# Shaping a minibinder for a bacterial cupin

Our target is a bacterial cupin type-2 domain-containing protein. Its binding site combines a stretch of β-strands, bearing histidines, glycines and hydrophobic side chains, with the loops around them.

Here is the target: MLKIIANGSVPSNKGPEQYFTGTVRIDAPFSGTESSRVGGATVTFEPGARTAWHTHPLGQTLIITHGQGWIQCEGEDTVVMNQGDIIFIPEGIKHWHGATRDNSMTHIAIAESLNGSPVEWLEKVTDEQYKVNLTK

And here is our starting design, an 89-residue helical minibinder: SAELAREFARIFEGLAREIVGGSDDVTPEQAEELFSAFLGEMDAAKLSRAEQQAAFREVKRRIRGYPRAIQRGFDDFVYYMNNVLPRAQ

Here is the predicted structure of the unmutated complex.
């Protein structure tokens, strides 16, 4: 039997300040069947908004559906994510992502749970860390 | 873990007294502040998923006499913690 989550059938929720900076909306949360570890949601970031640093025990896939975002792995330069991009974040890689300073961003996030959790949240991304070196 | 659940239920009750007080007239802003603060306490203590669920059960038991807005808000908060937040990265 198909599992269908109709568009608009689940109320929108706000991302909590513990794990997000700025205004973040969470829509269409989903999970697979009992035999599947897959889960995800559509997440929309207002300009300047972003996740805390975090890792995924089994990795994460982001599909950018609107706007423009930034992603940064610890110790690396920030990378731009554009509408239509698909980003694979390997297991255990500490990173953050969000919207750019001037553009909102919406992505679908997909991750598998390990031992009941798809994520380990870490410290928040400071304003200084958020800045993008556009002259590099 | 039963003692940890009782500890976090007491934390919730304390936050509710501080943020909402004794009023039956709870604003949406007060409810949001209460649940955000409670999330912050569980996060700071690094509660496991099982510990969180135990805490939720104990809080629900203790708030049966609270304003209906808090009781319904708590049910919504538990739903959010279990079904929304884990998927929103």

All structures and outcomes here are computed: they describe predicted interface quality, and no experiment supports them.

At the outset, binder helix 2 lays E32, S36, L39 and D43 along the target loop running from N13 to Y19. Binder helix 4 meets the same loop through Y80, V84 and L85, and the last few residues reach across the strands. We compare each design with the best so far, which we call the reference, beginning with the starting design. Only substitutions that improve on the reference are carried forward.

## S36N

We begin on helix 2 with S36N, and the design is a comparable predicted binder. Serine hydrogen-bonds to target Q18 through both side chain and backbone, whereas asparagine only grazes target P16 and E17. Binder D43 picks up a hydrogen bond to target Q18, which may offset the loss.

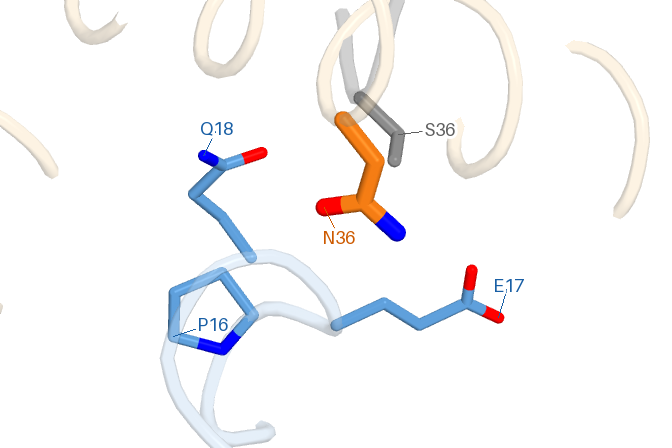
S36N beside target P16, E17 and Q18, with the old side chain in gray, the new one in orange and target residues in blue. Only one of the repeated predictions is pictured each time, with dashes for its possible hydrogen bonds; the text follows the consensus of the predictions, so the two can differ.

## S36K and G40L

Putting S36K and G40L together on helix 2 gives a poorer predicted binder. The serine bonds to target Q18 and the glycine sits just within its reach, but the new design cannot be placed reliably. The larger side chains may crowd the loop, though we cannot separate their effects.

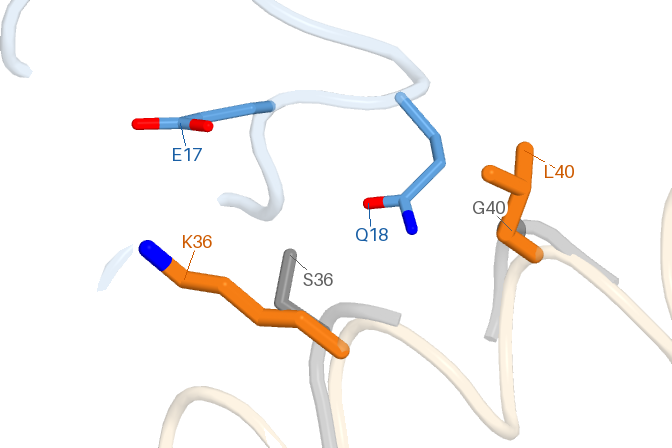
S36K and G40L with target E17 and Q18.

## S36D

With S36D, the design is neither a better nor a poorer predicted binder. Aspartate gives up serine's hydrogen bonds and merely brushes target K14 and Q18, so those bonds appear dispensable here.

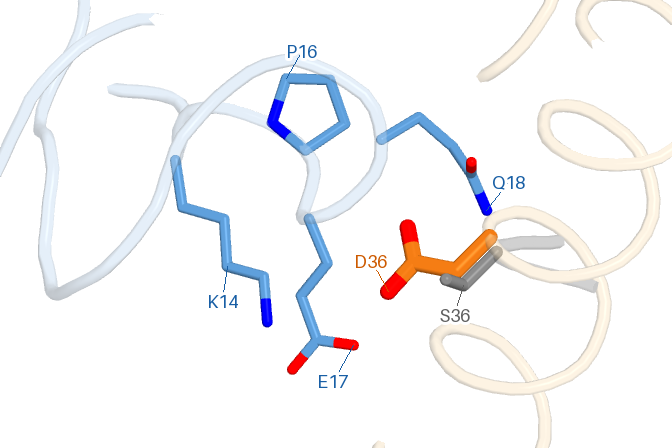
S36D with target K14, P16, E17 and Q18.

## S36D and L39F

Now we pair S36D with L39F, a turn further along helix 2, and get a predicted binder on a par with the reference. Aspartate again hardly reaches target Q18. Phenylalanine keeps leucine's contacts with target P16 and Q18 and adds Y19, so the loop seems to accept a larger hydrophobic group without rewarding it.

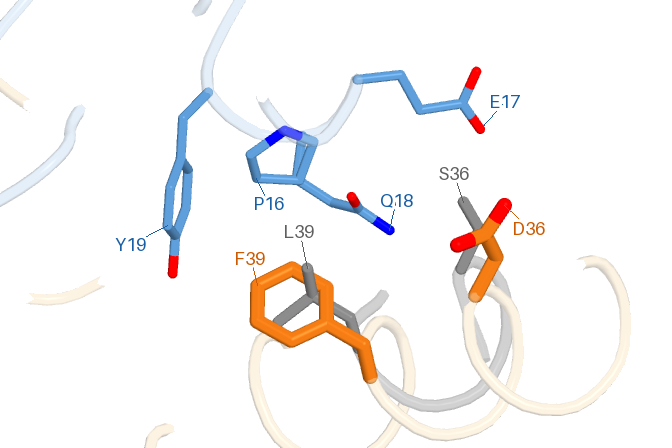
L39F and S36D with target P16, E17, Q18 and Y19.

## Y80F

Over on helix 4, Y80F makes a better predicted binder. Tyrosine rests against target N13 and hydrogen-bonds to the backbone of K14. Phenylalanine loses that bond, but keeps target N13 and gains P16 and I26. Without its hydroxyl, the ring can probably settle more closely onto these nonpolar side chains. This design becomes the reference.

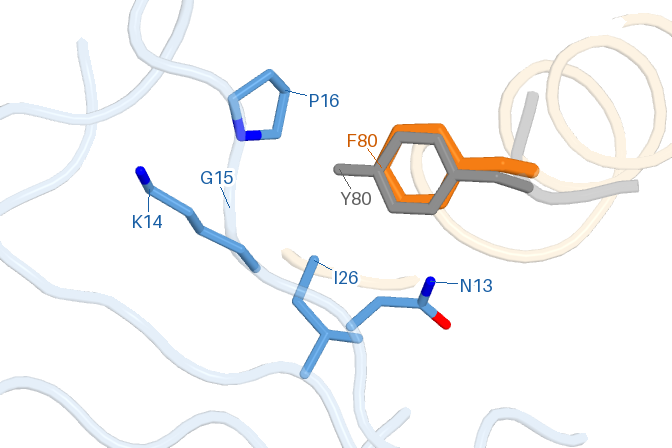
Y80F with target N13, K14, P16 and I26.

## E32A

E32A, on helix 2, leaves us with an equivalent predicted binder. The glutamate forms a salt bridge with target K14 in the starting design, but scarcely meets it in the current reference. Alanine makes no lasting contact, and apparently there is little to lose.

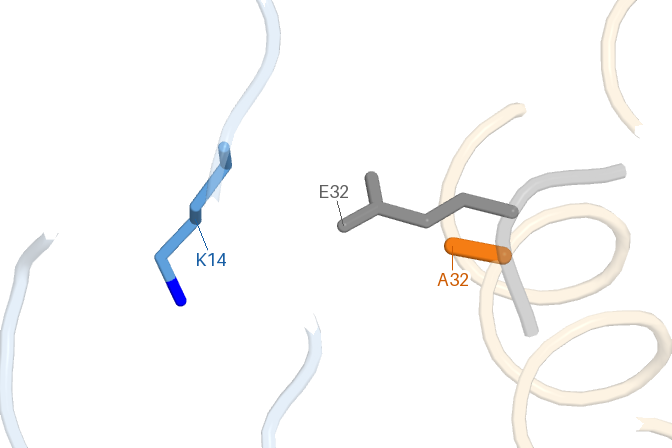
E32A with target K14.

## D43V

Next comes D43V on helix 2, and the design is a far better predicted binder. Aspartate touches and hydrogen-bonds to target Y19, while valine lies against both Q18 and Y19. Binder V84 also moves from target N13 to P29. Burying a carboxylate means stripping away its water, so a nonpolar group probably covers the tyrosine at lower cost. Our reference now carries Y80F and D43V.

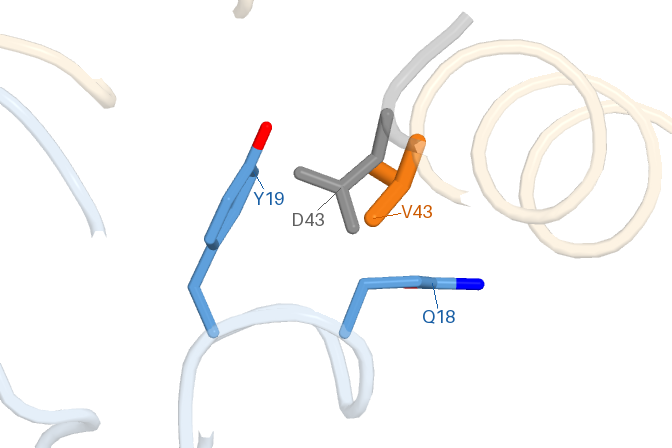
D43V with target Q18 and Y19.

## F80Y

F80Y returns the hydroxyl to helix 4, and the result is a poorer predicted binder. The bond to the backbone of target K14 comes back, but the ring leaves I26. Binder L39 also loses target Y19, and binder L85 loses target W121. Again, nonpolar packing seems to be worth more than this hydrogen bond.

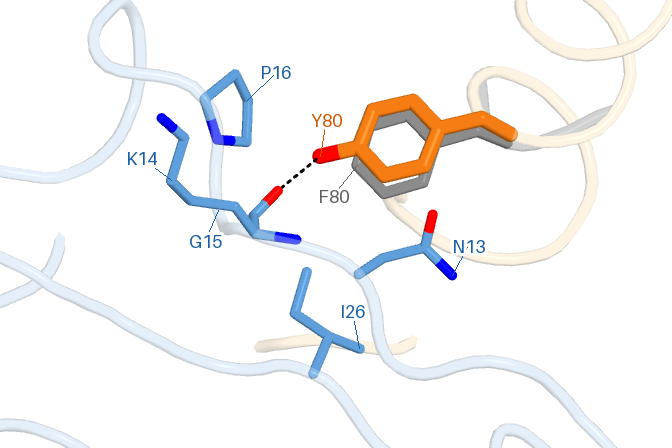
F80Y with target N13, K14, P16 and I26.

## R49M

On helix 3, R49M yields a predicted binder of much the same quality. Arginine skims target G116, and methionine leans on neighboring S117 instead. Exchanging one peripheral loop contact for another seems to matter little.

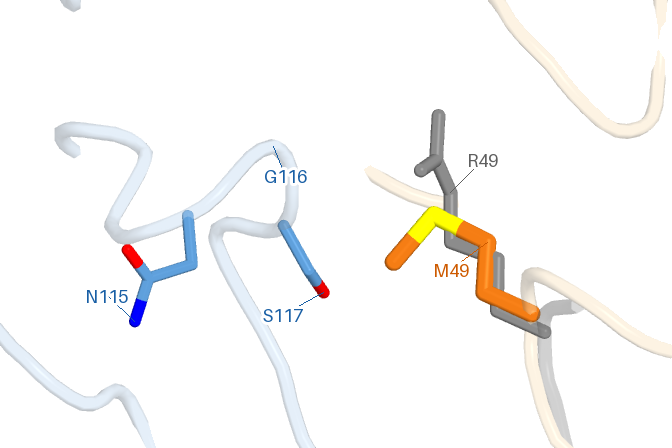
R49M with target N115, G116 and S117.

## V43A and A88E

Combining V43A on helix 2 with A88E in the tail produces a far poorer predicted binder. In the reference, binder V43 covers target Q18 and Y19, and binder A88 sits on target I26. The variant has no dependable placement. Shrinking one nonpolar contact and adding charge to another could each hurt, and we cannot tell which dominates.

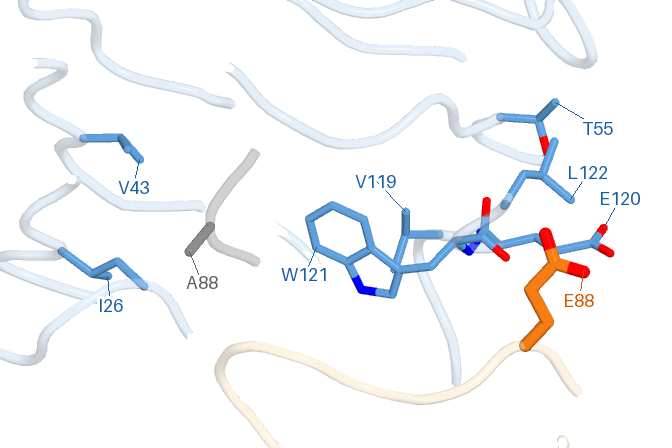
A88E, laid onto the reference's pose, with target I26, V43, V119 and W121.

## L39V

Shortening a helix 2 side chain with L39V gives a poorer predicted binder. Leucine spans target P16, Q18 and Y19, but valine reaches only Q18. Both are hydrophobic, so the likely difference is the length needed to meet the proline and tyrosine rings.

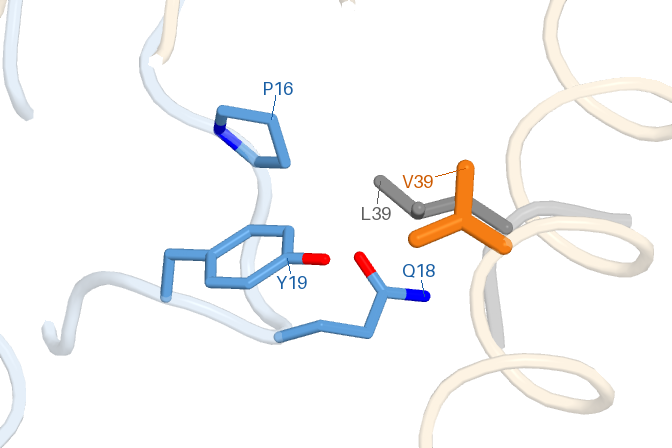
L39V with target P16, Q18 and Y19.

## P86F and Q89H

With P86F near the end of helix 4 and Q89H at the terminus, the design is a far poorer predicted binder. Phenylalanine keeps proline's contact with target P118 and adds V119. Histidine, like glutamine, touches target H56, V119 and W121, but it loses H54, and backbone hydrogen bonds to target H97 and H107 give way to a bond to Q60. The terminus appears less well seated, which could reflect either the rigid histidine ring or the loss of proline's backbone constraint.

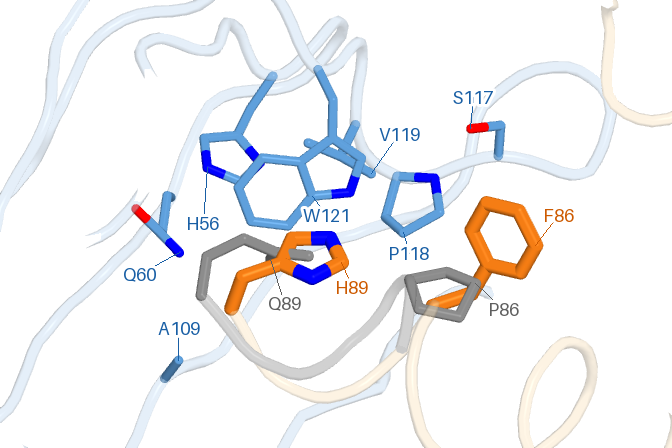
Q89H and P86F with target H56, Q60, P118, V119 and W121.

## F80W

Enlarging the helix 4 ring with F80W makes a much poorer predicted binder. Tryptophan retains target N13 and P16 but loses I26. The indole may be too large to sit where phenylalanine does, although the contacts alone do not explain so steep a drop.

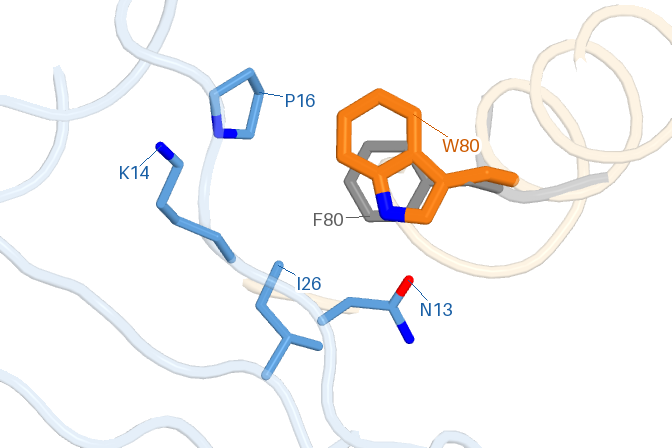
F80W with target N13, K14, P16 and I26.

## S36K

S36K on its own, on helix 2, gives a poorer predicted binder. Lysine keeps the backbone hydrogen bond to target Q18 and even adds a salt bridge with E17. Elsewhere, however, binder L39 loses target Y19, and binder V84 slips from target P29 back to N13. The new charge pair may not repay that disturbed packing.

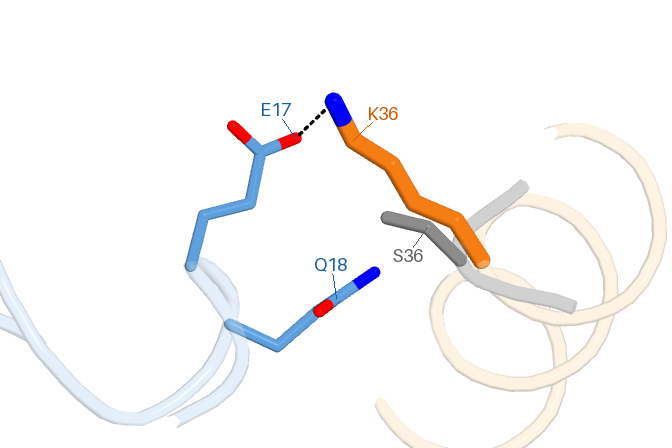
S36K with target E17 and Q18.

## Y79F and R87Y

Y79F and R87Y, both on helix 4, together make a better predicted binder. Position 79 has no persistent target contact with either ring. At 87, arginine lies over target G39 and G40, and tyrosine extends that coverage to A111 and P118. Glycines leave a strand's surface open to a flat ring, so R87Y is a plausible contributor, but neither substitution is tested alone. Both join the reference.

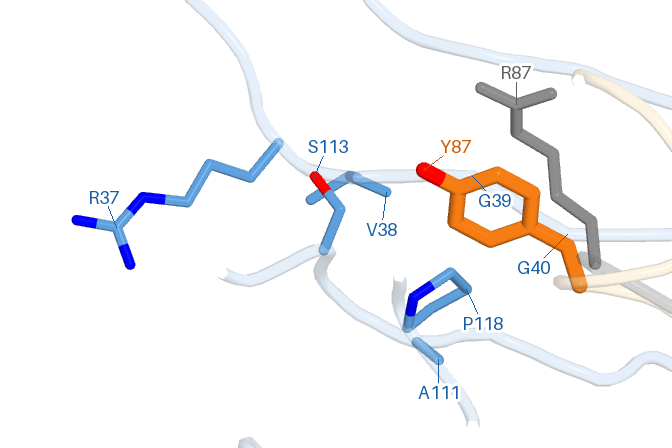
R87Y with target G39, G40, A111 and P118.

## R49S and F80L

When we make R49S on helix 3 and F80L on helix 4, we get a poorer predicted binder. In this reference, arginine touches target G116 and hydrogen-bonds to its backbone, and serine does neither. Leucine keeps only target N13, giving up P16 and I26. That loss fits the other results at position 80, though this design does not isolate it.

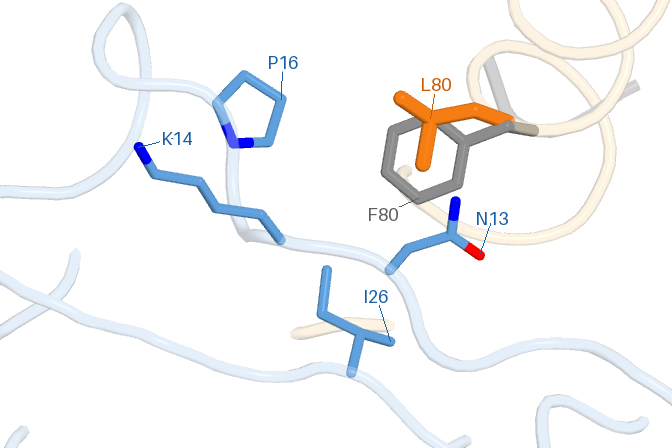
F80L with target N13, K14, P16 and I26.

## A88L

In the tail, A88L results in a far poorer predicted binder. Leucine adds target P16 to alanine's contact with I26, but the whole binder shifts. Binder L39 loses target Y19, binder V43 loses target Q18, and binder R49 loses its bond to target G116. The space here seems to fit only a small side chain.

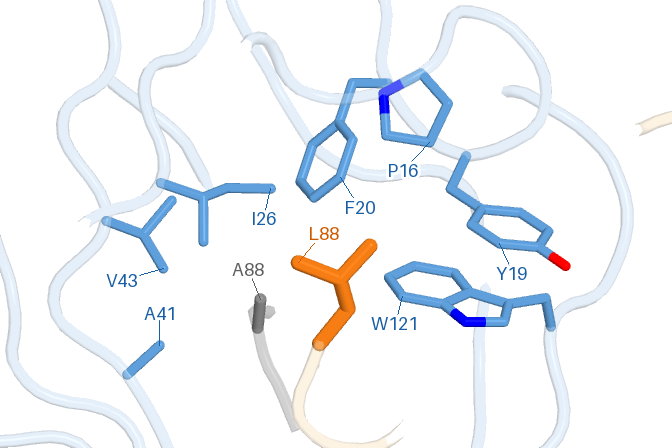
A88L with target P16, Y19, F20 and I26.

## R49T

The design with R49T on helix 3 is about as good a predicted binder as the reference. Threonine drops arginine's packing and hydrogen bond at target G116 and makes no stable replacement. That contact looks optional, which suggests that F80L was the costlier half of its pairing with R49S.

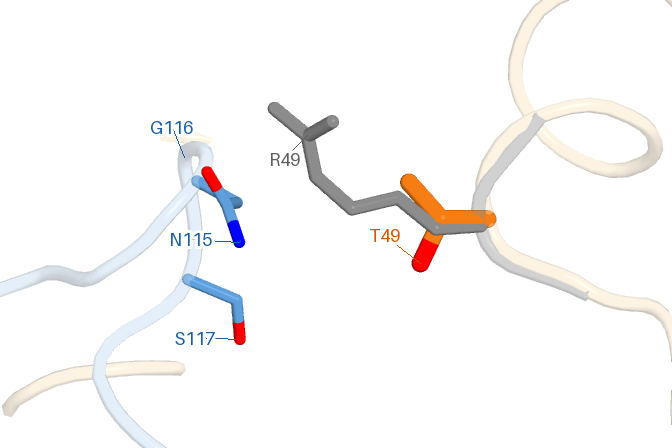
R49T with target N115, G116 and S117.

## L39R and Y87R

L39R on helix 2 with Y87R on helix 4 gives a far poorer predicted binder. The leucine covers target P16, Q18 and Y19, and the tyrosine covers target G39, G40, A111 and P118, but with the arginines no trustworthy arrangement emerges. Earlier designs accommodate arginine at 87, so charge at 39 is the stronger suspect, though both may contribute.

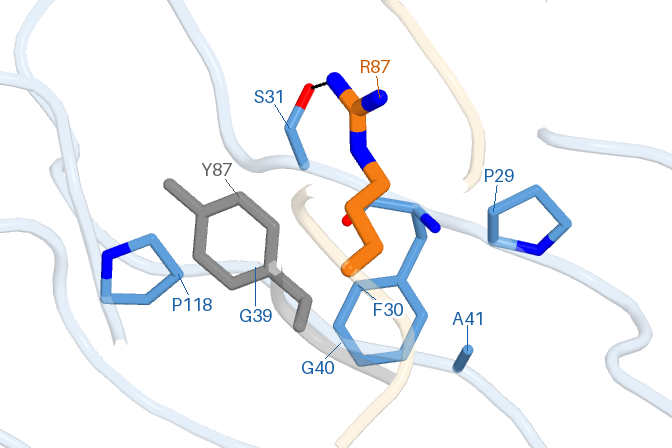
Y87R with target P29, G39, G40 and P118.

## The best design and what the target wants

The best design carries D43V, Y79F, Y80F and R87Y, and it is a far better predicted binder than the start, with a confidently modelled interface.

Its sequence is: SAELAREFARIFEGLAREIVGGSDDVTPEQAEELFSAFLGEMVAAKLSRAEQQAAFREVKRRIRGYPRAIQRGFDDFVFFMNNVLPYAQ

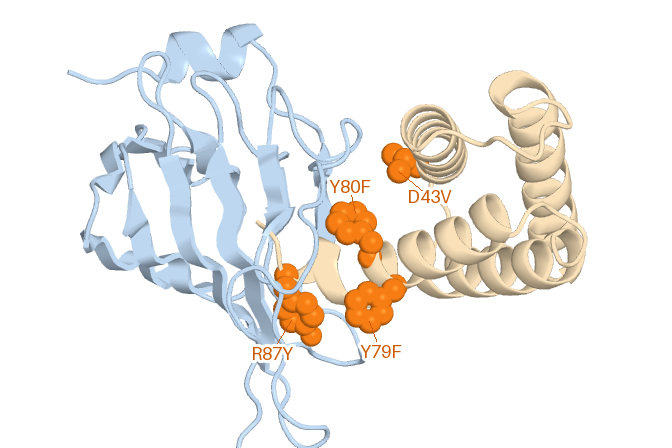
The whole final complex, with the target in pale blue, the binder in pale orange and side chains that differ from the start as orange spheres.

So what should we offer this target? The predictions favor nonpolar side chains of well-matched size around target P16, Y19 and I26. On the binder, that means leucine or phenylalanine at 39, valine at 43, phenylalanine at 80 and alanine at 88, supported by the unvaried V84 and L85. They also favor tyrosine at 87 over the target's glycines, seen only alongside F79, and keeping binder P86 and Q89, with the terminus seated among the target's histidines.

Binder positions 32 and 49 look tolerant, and 36 accepts small polar residues. The predictions argue against lysine at 36, a shorter side chain at 39, aspartate at 43, a hydroxyl or larger ring at 80, and bulk at 88. Charge at 39 or 88 is also suspect, though tested only in pairs. Across this site, they favor preserving snug nonpolar packing over adding a hydrogen bond or salt bridge at its expense.